Q: The target is a PAS domain-containing protein from Rhizobium.

Target sequence: MSLTQSGSADIGSAADLAEAGVFTWDLGTDTVYADTTLAALFGFDAEVAQSGQPIIHFLDRIDAVDKPRIAQAIHEAIVTGAAYQQDYDILRPDGTRASVSAFGRCFRDAAGTPSHYAGIVCPKADERAPQDSLFWHCLQAYHLARQCGQWDMVRHLELALREFGHPLRATEAMH

Starting minibinder sequence: MSAEELLRRIKREIPKIKNREVREFFEFLALFAELQFQRGGNSDSVRIFASFFRRYRPFIRREQ

A: All structures and effects described here come from computational predictions of the binding interface, not from measurements.

Q: The first design is R39E/F52I. Binder R39 rests against target L17 and G165, and binder F52 against target T24, F107, H116 and A118. What happens?

A: Predicted binding is reduced, and the starting design remains the template. The complex cannot be placed with confidence, so the new contacts are unknown. Either the charge reversal or the lost aromatic ring could be responsible.

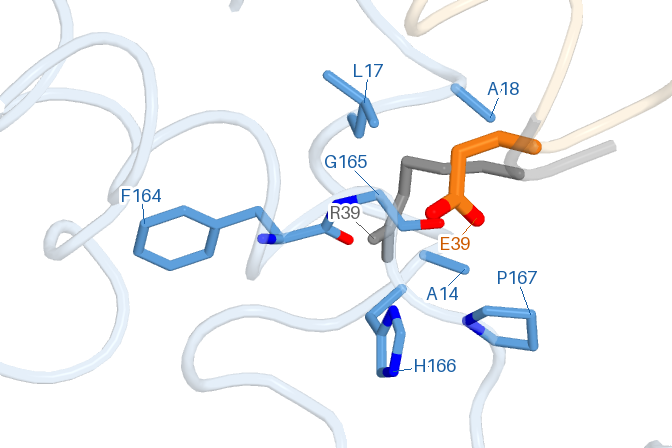
R39E near target L17 and G165, with the old side chain in gray, the new one in orange and target residues in blue. Each close-up shows one of several predicted models, with close polar atoms joined by dashes; the discussion ignores those that don't recur across predictions.

Q: What about F28M, where the binder's ring lies against target F103, I120, L139 and Y142?

A: The modelled interaction gets weaker, so F28 stays. No reliable pose emerges, but flexible methionine may fit this hydrophobic patch less well than a rigid ring.

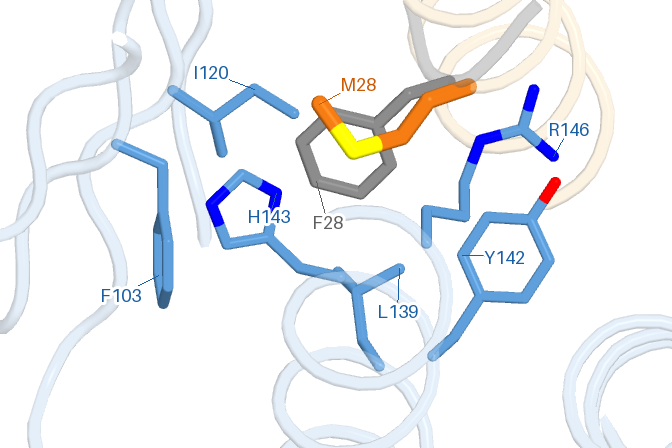
F28M with target F103, I120, L139 and Y142.

Q: Next is F25I/Y56D. Binder F25 contacts target G104, R105, F107 and G119, while binder Y56 touches target F107 and hydrogen-bonds to the backbone of R108.

A: Predicted affinity decreases, and neither mutation is kept. The binding mode is uncertain. Removing both aromatic neighbours of target F107 may be costly, though their effects cannot be separated.

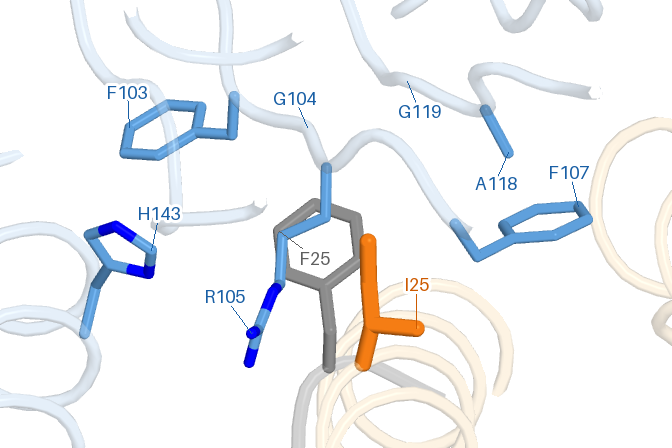
F25I with target G104, R105, F107 and G119.

Q: E21D shortens a binder side chain that forms a salt bridge with target R105. Does that matter?

A: Predicted binding is essentially unchanged, and the template keeps E21. Aspartate hardly reaches R105, which suggests that this salt bridge contributes little.

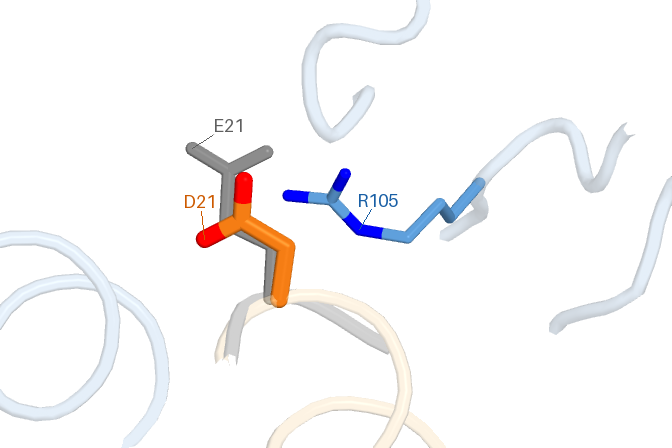
E21D beside target R105.

Q: And E24L, at a binder position that leans on target W151?

A: The modelled interaction is about as strong as before, so E24 is retained. Leucine also lies against W151, and apparently serves no better than glutamate's aliphatic stem.

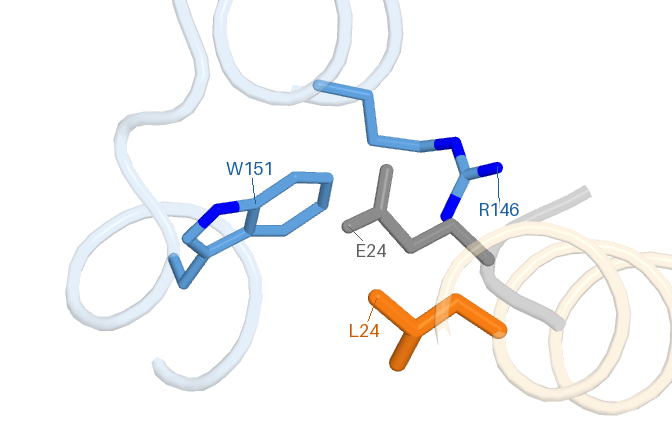
E24L with target R146 and W151.

Q: F52M/Y56F alters both the binder ring that meets target T24, F107, H116 and A118 and the tyrosine bonded to target R108's backbone. How does it fare?

A: It is expected to be a weaker binder and is set aside. Without a dependable pose, the cause is unclear: it could be the missing ring at 52, the missing hydroxyl at 56, or both.

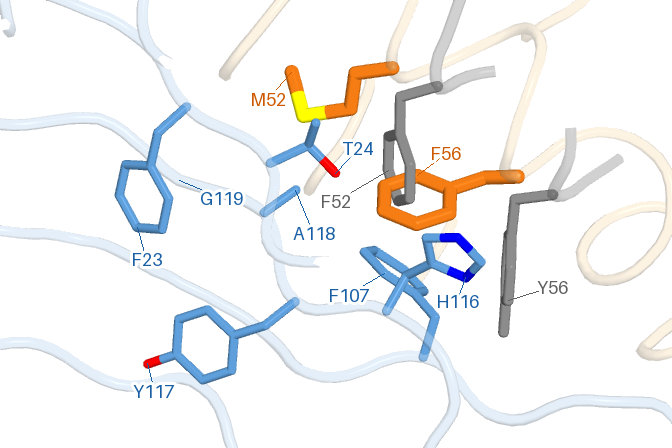
F52M/Y56F with target T24, F107, H116 and A118.

Q: What does F59W do? Binder F59 sits against target D109 and H116.

A: Predicted affinity holds roughly steady, and F59 stays. Tryptophan keeps D109 but trades H116 for target A110, so the larger ring seems to shift its contacts without net benefit.

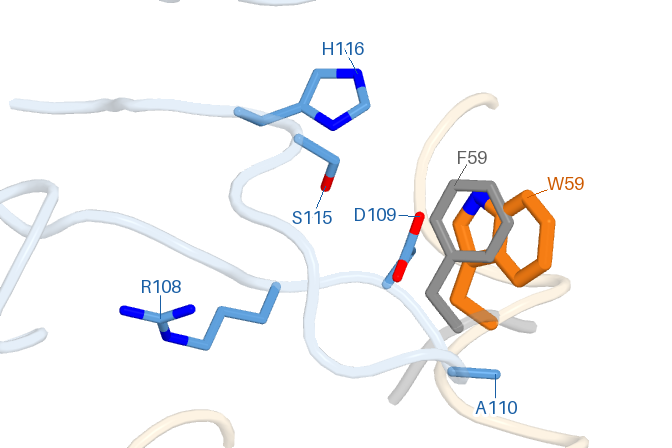
F59W with target D109, A110 and H116.

Q: Now D44S. Binder D44 hydrogen-bonds to target T36 and Q50, and lies against the similarly charged target D35.

A: Predicted binding is improved, and this design becomes the template. Serine contacts D35 and T36 and keeps the hydrogen bond to T36's backbone, while binder I48 gains target V22. Relief from charge repulsion probably outweighs the lost hydrogen bonds to the T36 and Q50 side chains.

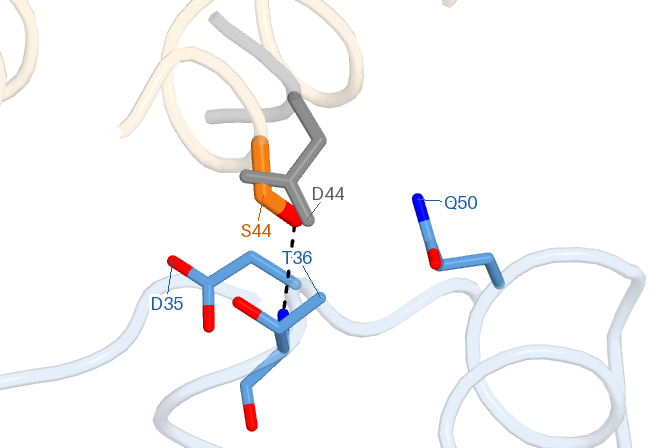
D44S with target D35, T36 and Q50.

Q: On that template comes Q36E. Binder Q36 hydrogen-bonds to the backbone of target A20.

A: The modelled interaction gets much weaker, so Q36 remains. Glutamate only grazes A20. Glutamine's amide can donate a hydrogen bond to a backbone carbonyl and a charged carboxylate cannot, which likely explains the loss.

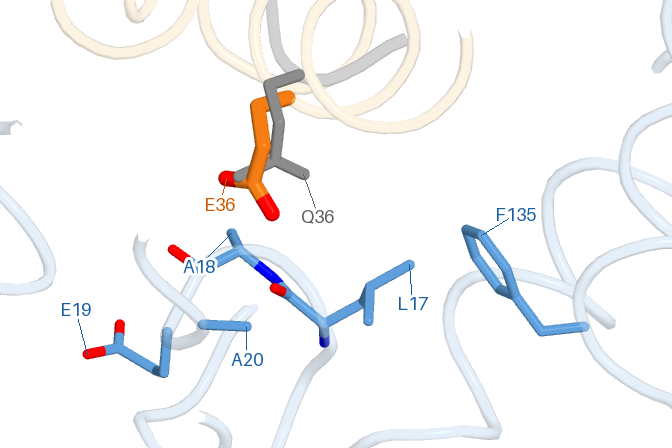
Q36E with target L17, A18, E19 and A20.

Q: How about F25D/F28P? In the template, binder F25 touches target R105, F107 and A118, and binder F28 touches target F103, I120, L139 and Y142.

A: Predicted affinity increases, and both mutations are carried forward. Binder D25 still contacts target R105 and F107, and forms a salt bridge with R105 as binder E21 loses its own. Binder P28 lies against target Y142 and R146. Binder L29 gains target F107 and A118, and binder F32 gains target L17.

Shedding two bulky rings may let the helix settle differently, which the similarly sized methionine at 28 perhaps could not allow. Neither mutation is tested alone, so the credit belongs to the pair.

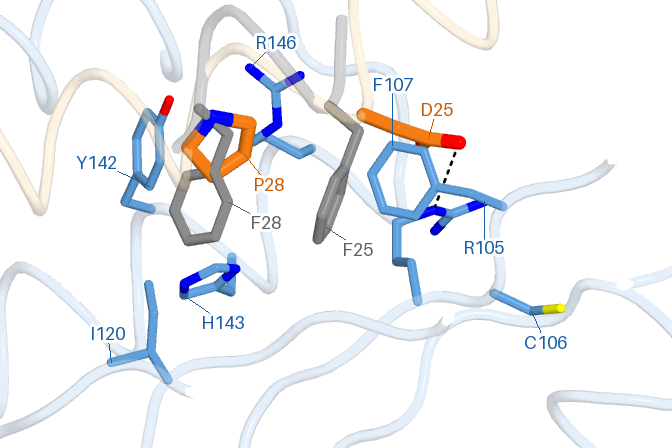
F25D/F28P with target R105, F107, Y142 and R146.

Q: Binder R20 has no consistent contact with the target in this template. What follows from R20T?

A: There is no real change in predicted binding, and R20 is kept. Threonine makes no lasting contact either, which probably explains the indifference.

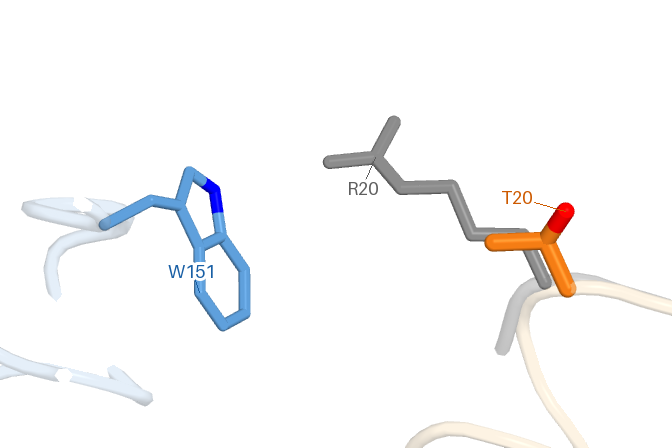
R20T with target W151.

Q: G40T changes another binder residue that has no stable target contact. What is the result?

A: This is expected to be a stronger binder, and it becomes the template. Threonine rests on target A18, binder Q36 gains a hydrogen bond to A18's backbone, and binder I48 reaches target Q50, although binder L29, L31 and F32 give up some packing. The added side chain plausibly fills a gap and steadies this end of the helix.

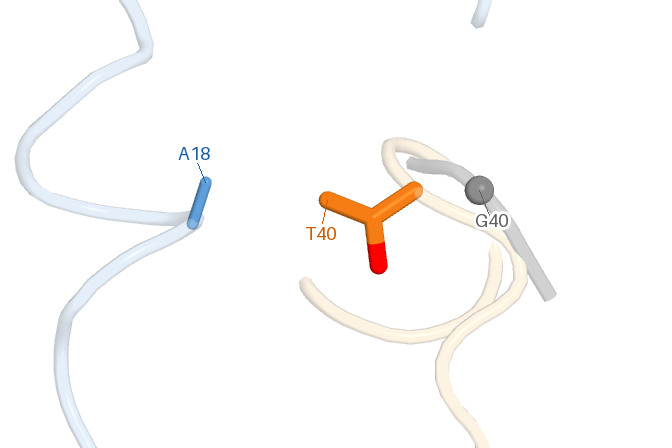
G40T beside target A18.

Q: What does Q36E do here, with binder Q36 touching target L17 and hydrogen-bonding to the backbone of L17, A18 and A20?

A: Predicted binding is reduced, and glutamine stays. Glutamate merely skims target residues 17 to 20, and binder F32 loses target L17. Packing regained elsewhere does not seem to make up for the missing hydrogen-bond donor.

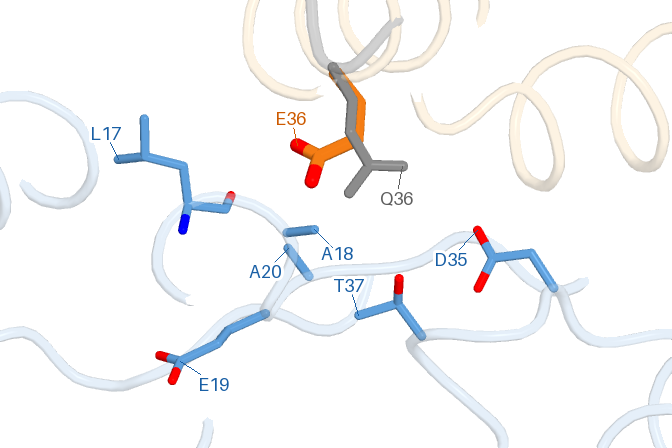
Q36E with target L17, A18, E19 and A20.

Q: And I60T, in a binder loop with no persistent target contact?

A: Predicted affinity is about the same, so the template keeps I60. Threonine also stays clear of the target. Neighbouring binder F59 loses its contact with target S115 and its backbone hydrogen bond to A110, apparently at little cost.

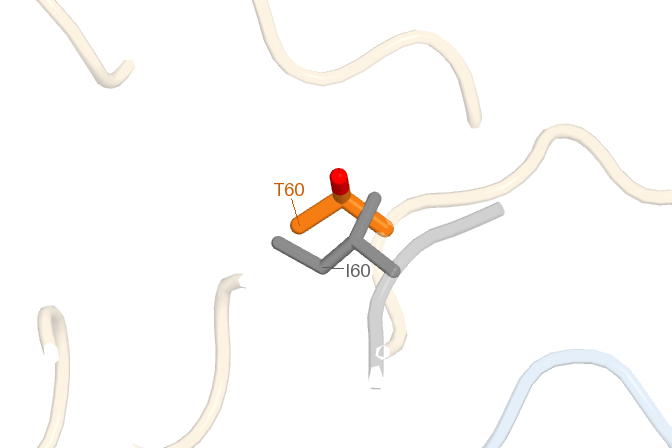
I60T, with no target residue close enough to be drawn.

Q: L35N replaces a binder leucine nestled against target L17, L161 and R162. What happens?

A: The modelled interaction gets weaker, and the mutation is dropped. Asparagine loses those contacts and just brushes target F164, while binder L31 loses target Y142. A polar amide is probably a poor match for this largely hydrophobic spot.

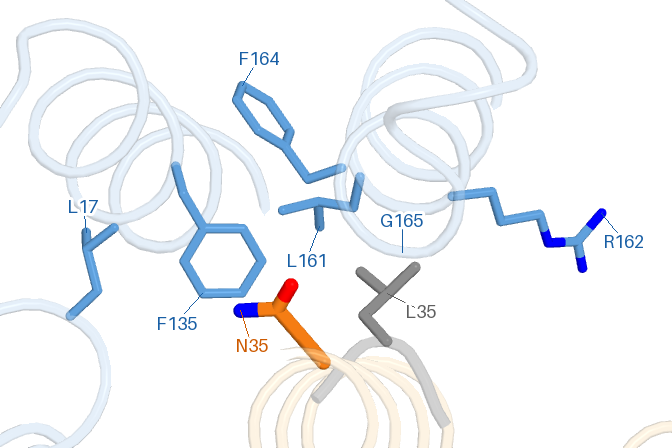
L35N with target L17, L161, R162 and F164.

Q: Consider Q36E/F52Q. Binder Q36 bonds to the backbone of target L17, A18 and A20, and binder F52 covers target T24, F107, H116 and A118.

A: Predicted affinity decreases sharply, leaving the template as it is. No trustworthy pose is found. The drop is larger than with Q36E alone on this template, suggesting that a polar side chain in place of F52 adds to the damage.

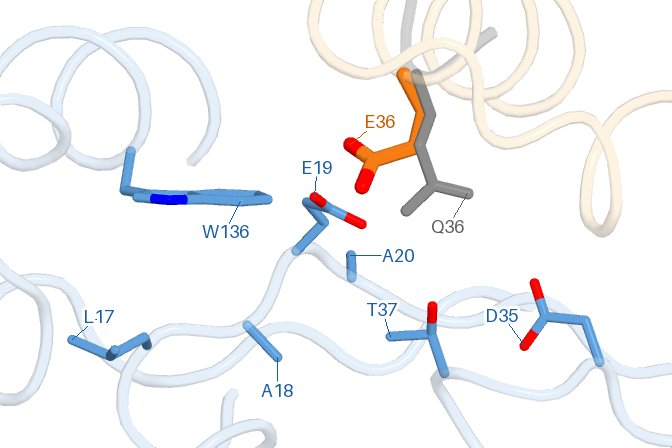
Q36E with target L17, A18, E19 and A20.

Q: Which design is best overall?

A: The one carrying F25D/F28P/G40T/D44S. It has a confidently modelled interface and is expected to be a much stronger binder than the starting design.

Its sequence is: MSAEELLRRIKREIPKIKNREVREDFEPLALFAELQFQRTGNSSSVRIFASFFRRYRPFIRREQ

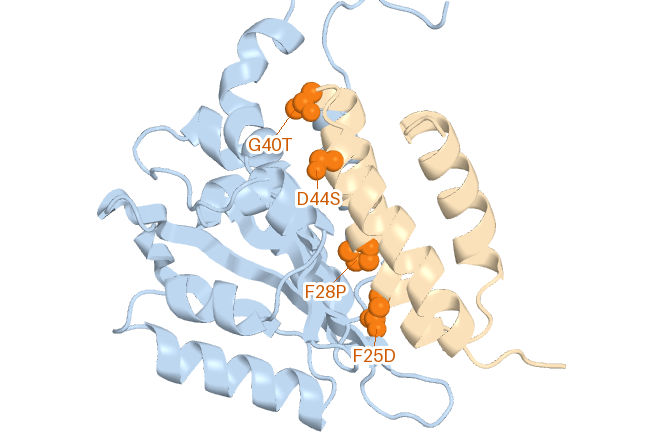
The whole final complex, with the target in pale blue, the binder in pale orange and the side chains that differ from the start as orange spheres.

Q: What does this target want from a binder?

A: On the binder's second helix, the predictions favor a hydrogen-bond donor like glutamine at 36 for the target backbone around A18, leucine at 35 against target L17 and L161, and a small side chain like threonine at 40. They also favor D25 and P28 as a pair, facing target R105 and Y142. Binder L29, L31 and F32 supply hydrophobic packing, and binder E27 and E34 pair with target R146 and R162, though none of these is varied.

On the third helix, they favor a small, neutral residue at 44 beside target D35. The aromatic binder residues F52 and Y56 near target F107 look worth keeping, though they are only changed alongside other mutations. Binder positions 20, 21, 24, 59 and 60 tolerate the substitutions tried without predicted gain.

The predictions argue against acidic side chains at 36 and 44, a polar one like asparagine at 35, and methionine at 28.